The target is an Rrf2 family transcriptional regulator from a Flavobacteriales bacterium: MFSKTCEYAFRATVVVATASAKGGRLTLGDIAEQTAAPTAFTAKVLQDLVRAGILTSRRGPNGGFDLPPKVARTVNLRMIMEAIGDVDMDTACVMGLKECRASEPCPLHHEFIQMKNELARVLDNTYVHGLVDALNNGTTHLKR

The starting binder is a nanobody, numbered sequentially along its chain: EVQLVESGGGLVQAGGSLRLSCVASGITKDTSFMAWYRQPPGNERDWVATILQNVYTFADSVKGRFTVSRDNAKNTLYLQMNSLEPEDTATYYCWDQRHDIWGQGTLVTVSS

Here is the predicted structure of the unmutated complex.
């Protein structure tokens, strides 16, 4: 359902936020390694997140990326999706029609509307700080 | 010299409504990530609502009662507060993420 870029943006954000909760910063290389992604792709996603204000970057020998705790408490998954420009995931047609909507439904519209509504609910109600807390408590995992 | 100025606070009875404004001025970068906070008397600032580009989020205590909108032509962020309760009494501040600045605040008092 999510694009590869969006899935990655969620993981990268949480990885950085987890380090920030412990007072740390992560370099581009640290993030690419922890998320098992190419450095160039990681750089592009981090750039989008910094432009939106979700991440902060700092140059220099102690530099890197961080996510201020204030931001972690106020930013949800939909905001991350907006920051990378991937804004129609929960509203896009399952069959790829450009104009699929309730007034002009595709053949699968009614079968998938409840799943799309639940996806929208998750995007709107899942905050970065909640994901960080779940990882720190050992109840969830980003990588197996 | 970016400045944020809040206005629209005042005294209102429980159940009433107010609209707060936050006007941004000066030479600024993008202000697409802004938020409202409030500080009840004798307490810390609490988050109220955030706007990032076209997405809005709200603290649980104000969901369904408060809304946020923005007028980019006027560089103004609004907080519409409905169904006000005495617990909403606080000084309300706007915050701009890009510049990490706060306004001076506007006092809202909700009486029963």
């Amino acid at each position: 359902m999510f694009s590869k870029t969006c899935e990655y943006a969620f993981r990268a954000t949480v990885v950085v936020a987890t380090a920030s909760a412990k007072g740390g910063r992560l370099t581009l290389g640290d993030i690419a390694e922890q998320t098992a992604a190419p450095t160039a792709f990681t750089a592009k996603v981090l750039q989008d997140l910094v432009r939106a204000g979700i991440l902060t970057s700092r140059r220099g020998p102690n530099g890197g990326f961080d996510l201020p705790p204030k931001v972690a408490r106020t930013v949800n998954l939909r905001m991350i999706m907006e920051a990378i420009g991937d804004v129609d995931m929960d509203t896009a047609c399952v069959m790829g029609l450009k104009e699929c909507r309730a007034s002009e439904p595709c053949p699968l519209h009614h079968e998938f509307i409840q799943m799309k509504n639940e996806l929208a609910r998750v995007l709107d109600n899942t905050y970065v700080h909640g994901l960080v807390d779940a990882l720190n408590n050992g109840t969830t995992h980003l990588k197996r | 010299e970016v400045q944020l100025v809040e206005s629209g606070g005042g005294l209102v009875q429980a159940g009433g409504s107010l609209r707060l404004s936050c006007v941004a001025s000066g030479i600024t970068k993008d202000t697409s990530f802004m938020a409202w906070y409030r500080q009840p008397p004798g307490n810390e600032r609490d988050w109220v609502a955030t706007i990032l580009q076209n997405v809005y989020t709200f603290a649980d205590s104000v969901k369904g009662r408060f809304t946020v909108s923005r007028d980019n032509a006027k560089n103004t962020l609004y907080l519409q507060m409905n169904s006000l309760e005495p617990e909403d009494t606080a000084t309300y501040y706007c915050w701009d993420q890009r510049h990490d600045i706060w306004g001076q605040g506007t006092l809202v008092t909700v009486s029963s």

All structures and binding effects here are computed estimates that experiments would have to confirm.

Binder Asn54, in CDR2, grazes target Glu82. Nearby Thr57 hydrogen-bonds to the target's Thr74 backbone and rests against its Met79 and Tyr127, while Arg98 in CDR3 bonds to the backbone of target Arg51. How does Asn54Lys+Thr57Leu+Arg98Trp compare with the starting binder, our reference? It probably underperforms by a wide margin and is dropped. No reliable pose emerges. Leucine lacks threonine's hydroxyl and tryptophan adds rigid bulk, but no single substitution can be blamed.

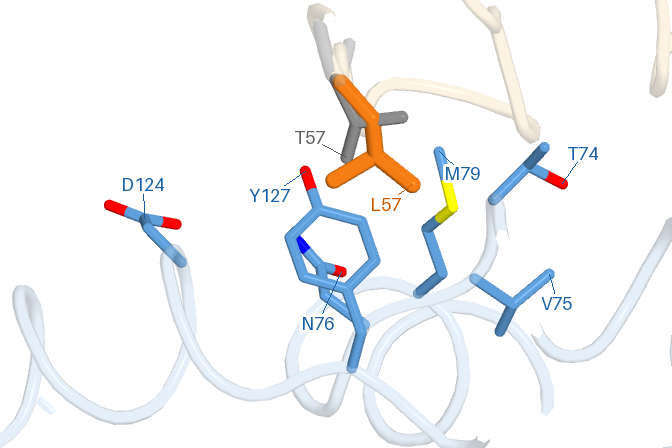
Thr57Leu is overlaid on the reference pose near target Thr74, Met79 and Tyr127, with the old side chain gray, the new one orange and target residues blue. Throughout, dashed lines are the polar contacts of just the one model drawn; the text follows the consensus of the predictions, so the two can differ.

Binder Phe33, in CDR1, lies against target Gly53, Val71 and Val75, and Ile51 in CDR2 just reaches target Met79. How does Phe33Tyr+Ile51Phe alter the interaction? The predicted interaction is greatly diminished, so the reference stands. The design cannot be placed with confidence. Both side chains grow, so crowding is plausible, as is a cost for burying tyrosine's hydroxyl among valines.

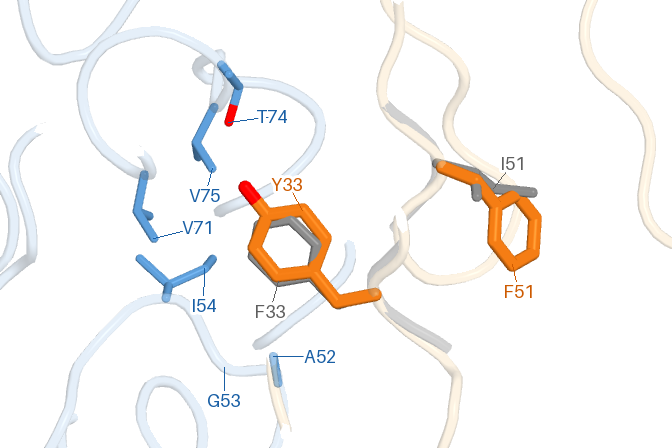
Phe33Tyr+Ile51Phe is overlaid on the reference pose near target Gly53, Val71 and Val75.

Binder Arg98 hydrogen-bonds to the backbone of Arg51, in a target helix. Would swapping the reference for the Arg98Ala design improve our hit? Yes, it is a predicted improvement and becomes the reference. Ala98 makes no steady contact, and binder Gln97 loses its bond to the target's Gly53 backbone, while binder Thr57 gains one to target Tyr127. The long, charged arginine may have cost more to accommodate than its hydrogen bond repaid.

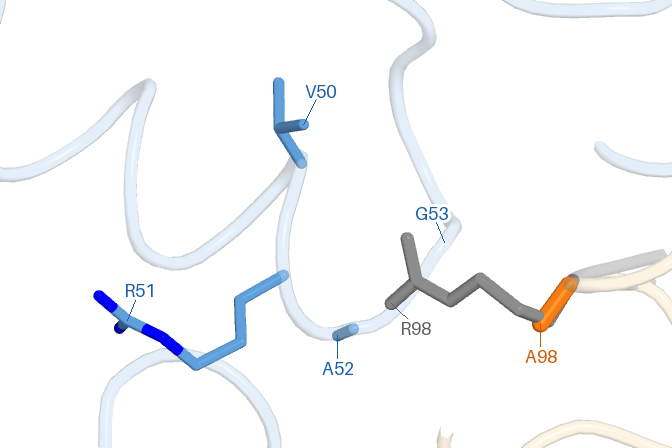
Arg98Ala is shown beside target Arg51, Ala52 and Gly53.

In the binder's CDR2, Val55 nestles against the helical target residues Arg78, Met79 and Glu82, while Tyr56 and Phe58 brush target Met79 and Tyr127, respectively. Is complex formation favoured or disfavoured by Val55Trp+Tyr56Arg+Phe58Gln? It is strongly disfavoured in the prediction, and the reference is kept. There is no dependable pose to inspect. Tryptophan may be too large for valine's place on the helix, though losing either aromatic neighbour could also matter.

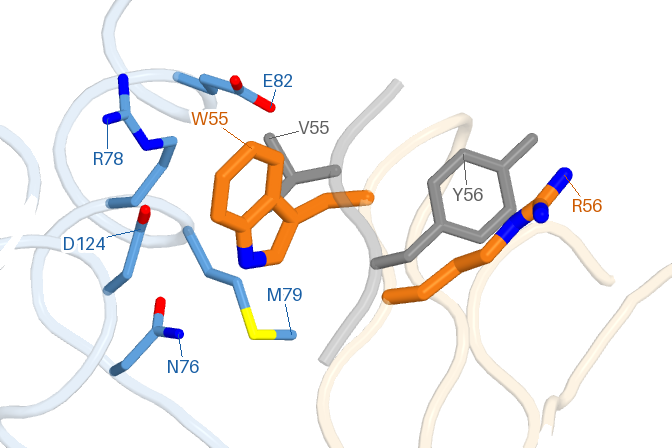
Val55Trp+Tyr56Arg is shown with target Arg78, Met79 and Glu82.

Binder Thr31, in CDR1, has no stable target contact, and Gln53 in CDR2 leans on target Glu82. True or false: Thr31Lys+Gln53Gly makes a weaker binder? False, it is predicted to be stronger, and both substitutions are carried forward. Lys31 lightly touches target Ala52 and Glu82, and binder Gly53 only skims Glu82. Binder Leu52 now meets target Ala52, while Thr57 trades its hydrogen bond to target Tyr127 for one to the Thr74 backbone and settles against Asn76. Binder Trp47 loses contact with Tyr127, and binder Asn54 loses a bond to Glu82. A positive charge near the glutamate may help, or glycine may let CDR2 settle differently; the two are not separated.

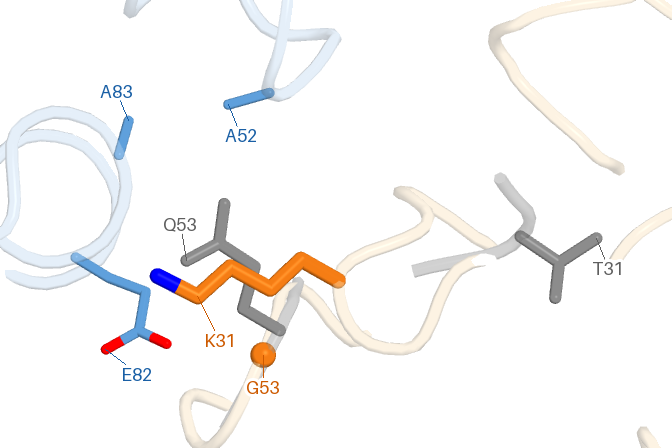
Thr31Lys+Gln53Gly is shown with target Ala52, Glu82 and Ala83.

Binder Thr28, in CDR1, makes no lasting contact, Phe33 sits against target Gly53, Val71 and Val75, and Tyr56 grazes target Met79. Could you tell me whether Thr28Ile+Phe33Val+Tyr56Thr binds more tightly or more loosely than the reference? More tightly, by prediction, and it becomes the new reference. Ile28 and Thr56 have no steady partners, but Val33 forms a backbone-to-backbone hydrogen bond with target Ala52. Binder Leu52 shifts from target Ile54 to Glu82 and Ala83, and Gln97 reaches target Val71. Binder Asn54 gives up a backbone bond to Glu82, and Thr57 its packing against Met79. A smaller residue at 33 may let the backbones approach, although the gain belongs to the three substitutions together.

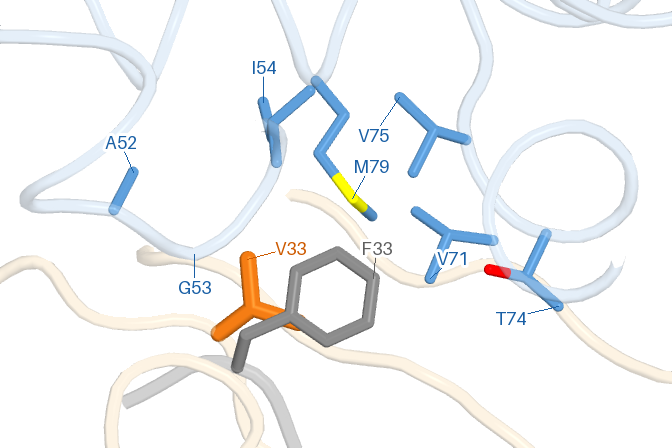
Phe33Val is shown among target Ala52, Gly53, Val71 and Val75.

Binder Leu52, in CDR2, fits against the helical target residues Met79, Glu82 and Ala83. How does Leu52Glu fare against the reference? It probably underperforms badly and is not kept. No convincing bound arrangement is found. The likely reason is that a negative charge replaces a hydrophobic contact right beside the target's own glutamate.

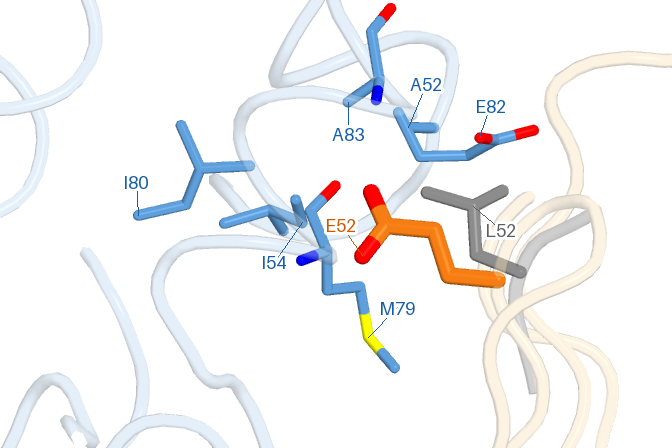
Leu52Glu is overlaid on the reference pose near target Met79, Glu82 and Ala83.

With binder Leu52 still on that patch, how does Leu52His alter the interaction? The computed interaction is sharply diminished, and leucine stays. The pose is again uncertain. Histidine is mostly neutral, so charge repulsion alone cannot explain both results; the patch seems to need leucine's nonpolar character or its shape.

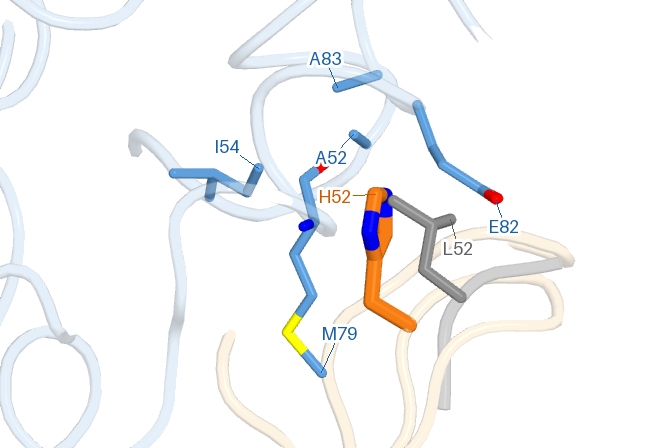
Leu52His is shown with target Met79, Glu82 and Ala83.

Binder Leu52 and Val55 together cover target Arg78, Met79, Glu82 and Ala83, while Thr57 bonds to the target's Thr74 backbone and touches its loop residues Asn76 and Tyr127. Would switching to Leu52Arg+Val55Phe+Thr57Asp improve our hit? No, it is a large predicted setback, and the reference holds. The new contacts cannot be assigned reliably. Three CDR2 contact residues change at once, two gaining charge and one bulk, and any of them could spoil the fit.

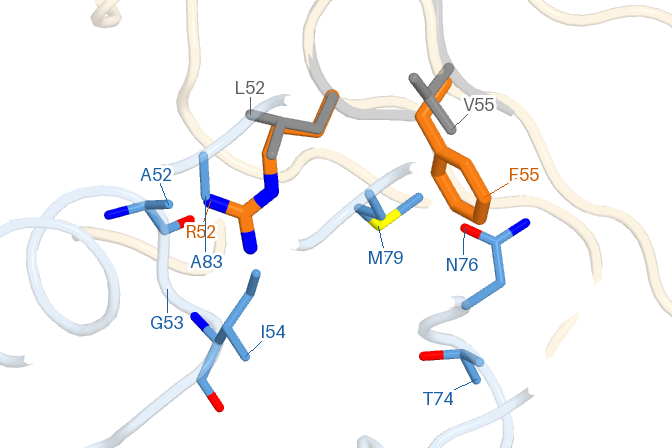
Leu52Arg+Val55Phe is overlaid on the reference pose near target Asn76, Met79 and Ala83.

Binder Gly53 skims target Glu82, and Gln97 in CDR3 bonds to the backbone of the target's Gly53 while resting on its Val71. Does Gly53Lys+Gln97Thr favour or disfavour complex formation? Formation is predicted to be disfavoured, so neither substitution is kept. Lys53 lies against Glu82, and Thr97 keeps the hydrogen bond but packs against target Gly53 instead of Val71. Binder Tyr37 and Thr57 gain contacts with target Lys70 and Met79, respectively. Threonine's shorter reach may be the cost, though this pair alone cannot show it.

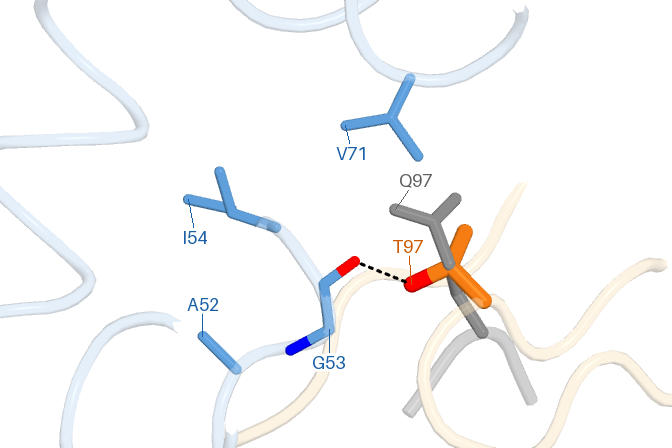
Gln97Thr is shown with target Gly53 and Val71.

Binder Leu52 contacts target Met79, Ala83 and the acidic Glu82. True or false: Leu52Arg alone weakens binding? True, modelled binding becomes far weaker, and the reference is unchanged. No trustworthy pose results. Although arginine could in principle pair with Glu82, acidic, neutral polar and basic replacements all fare poorly, which suggests that hydrophobic fit matters most here.

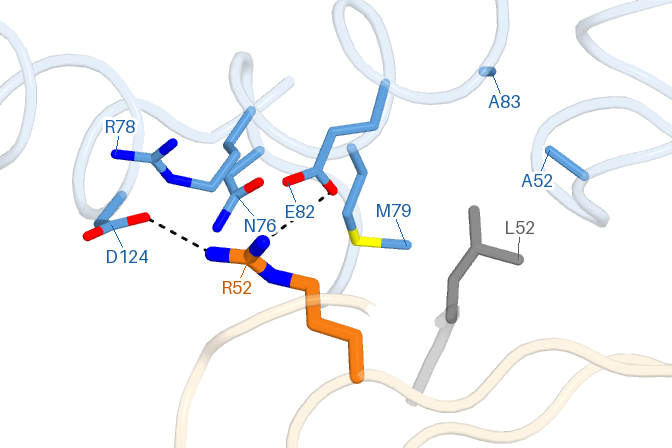
Leu52Arg is shown with target Arg78, Met79, Glu82 and Ala83.

Binder Ser32, in CDR1, brushes target Ala52, Thr50 in CDR2 presses on target Met79, and Thr57 engages target Thr74, Asn76 and Tyr127. Would you kindly say whether Ser32Ala+Thr50Tyr+Thr57Ile binds more tightly or more loosely than the reference? Much more loosely, according to the prediction, so it is set aside. Its placement is unresolved. Tyrosine may crowd Met79, and isoleucine cannot form a side-chain hydrogen bond, but neither effect is isolated.

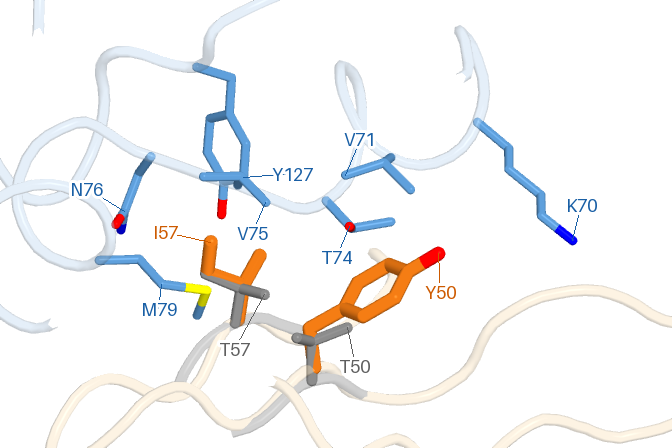
Thr50Tyr+Thr57Ile is overlaid on the reference pose near target Thr74, Asn76, Met79 and Tyr127.

Binder Gly53 makes only glancing contact with target Glu82. How does Gly53Lys by itself compare with the reference? It probably matches the reference, which is retained. Lysine packs against Glu82 without evident benefit, perhaps because restraining a flexible side chain offsets the attraction. This points to Gln97Thr as the likely liability when the two were combined.

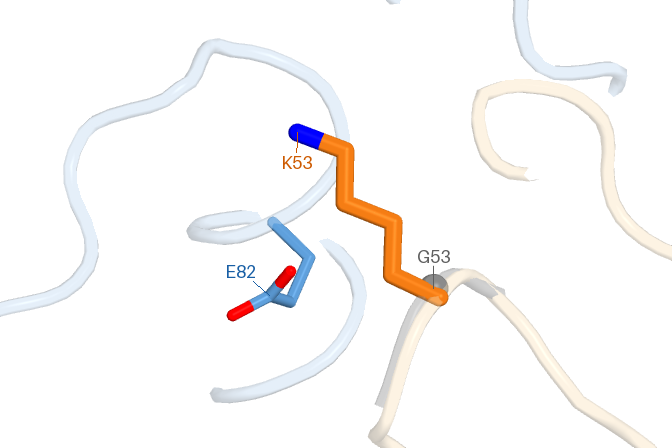
Gly53Lys is shown beside target Glu82.

Binder Leu52 rests on target Met79, Glu82 and Ala83, with binder Gly53 at the edge of Glu82. What does Leu52Glu+Gly53Ala do to the interaction? It is expected to be greatly diminished, and the design is discarded. No well-defined complex appears. Leu52Glu alone does similar damage, so it probably suffices as the explanation, and alanine offers no rescue.

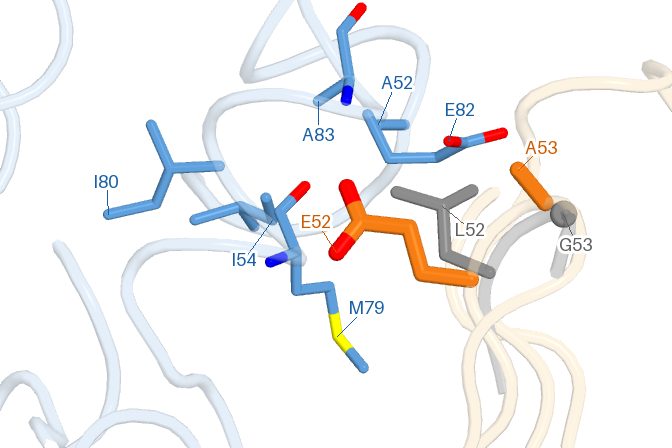
Leu52Glu+Gly53Ala is overlaid on the reference pose near target Met79, Glu82 and Ala83.

Binder Gly53 and Asn54 both lightly touch target Glu82. Would adopting Gly53Lys+Asn54Asp improve our hit? No, it is a lateral change in the prediction, and the reference remains. Lys53 again lies against Glu82, while Asp54 has no persistent contact. These positions seem peripheral enough to tolerate charges that position 52 does not.

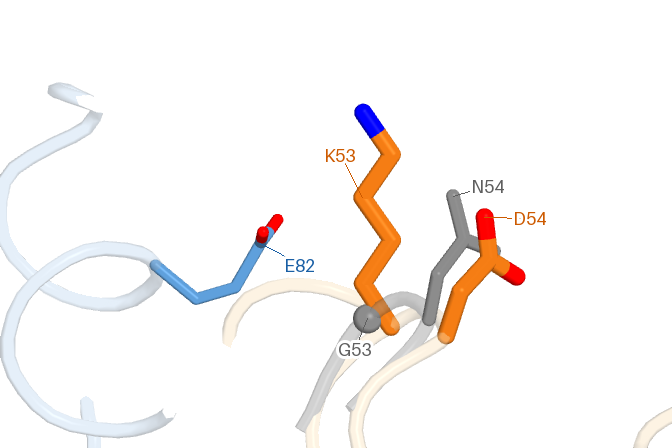
Gly53Lys+Asn54Asp is shown beside target Glu82.

Binder Ala98 sits just within reach of target Arg51, Ala52 and Gly53. Is complex formation favoured or disfavoured by Ala98Thr? It is computed to be disfavoured, so alanine stays. Thr98 grazes only target Gly53. Elsewhere, binder Asn54 gains a backbone hydrogen bond to target Glu82, and binder Thr57 and Gln97 gain packing against target Met79 and Gly53, respectively. These gains do not explain the decline, but alanine's advantage over both arginine and threonine suggests that a small side chain suits this spot.

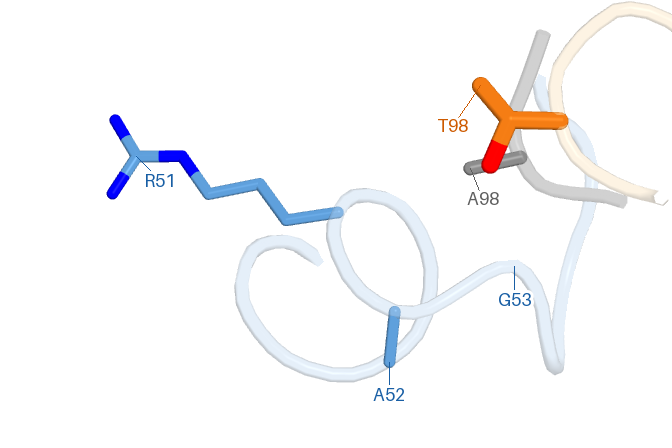
Ala98Thr is shown with target Arg51, Ala52 and Gly53.

The best design overall carries Thr28Ile+Thr31Lys+Phe33Val+Gln53Gly+Tyr56Thr+Arg98Ala, has a confidently modelled interface and is predicted to bind far better than the starting nanobody: EVQLVESGGGLVQAGGSLRLSCVASGIIKDKSVMAWYRQPPGNERDWVATILGNVTTFADSVKGRFTVSRDNAKNTLYLQMNSLEPEDTATYYCWDQAHDIWGQGTLVTVSS

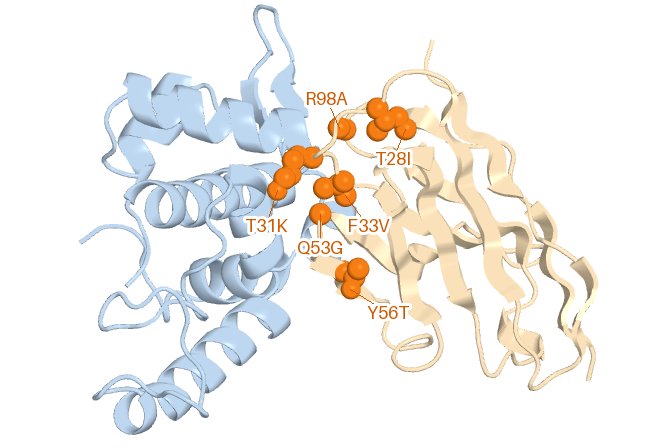
The whole final complex is shown with the target pale blue, the binder pale orange and the side chains that differ from the start as orange spheres.

For this target, the predictions favour a binder whose CDR2 lays modestly sized, uncharged side chains on the helical stretch from Arg78 to Ala83. Binder Leu52 is the clearest requirement, covering target Met79, Glu82 and Ala83. Binder Thr50 and Val55 share Met79 with it, and Thr57 bonds to the target's Thr74 backbone while touching Asn76 and Tyr127. Keeping those three looks prudent, though they are replaced only in combinations. Binder Trp47 and Trp95, never varied, add packing against target Thr74 and Lys70.

Around target Ala52 and Gly53, the predictions favour hydrogen bonds to the backbone and little bulk. Binder Val33, introduced with other substitutions, pairs its backbone with Ala52, Gln97 is long enough to bond to target Gly53 and reach Val71, and alanine does best of the residues tried at 98. Binder positions 53 and 54 tolerate the charges tried without gaining from them. The things to avoid are polar or charged residues at binder position 52, larger ones at 98, probably a shorter one at 97 and, more tentatively, aromatic bulk at 50 or 55 and loss of the hydroxyl at 57.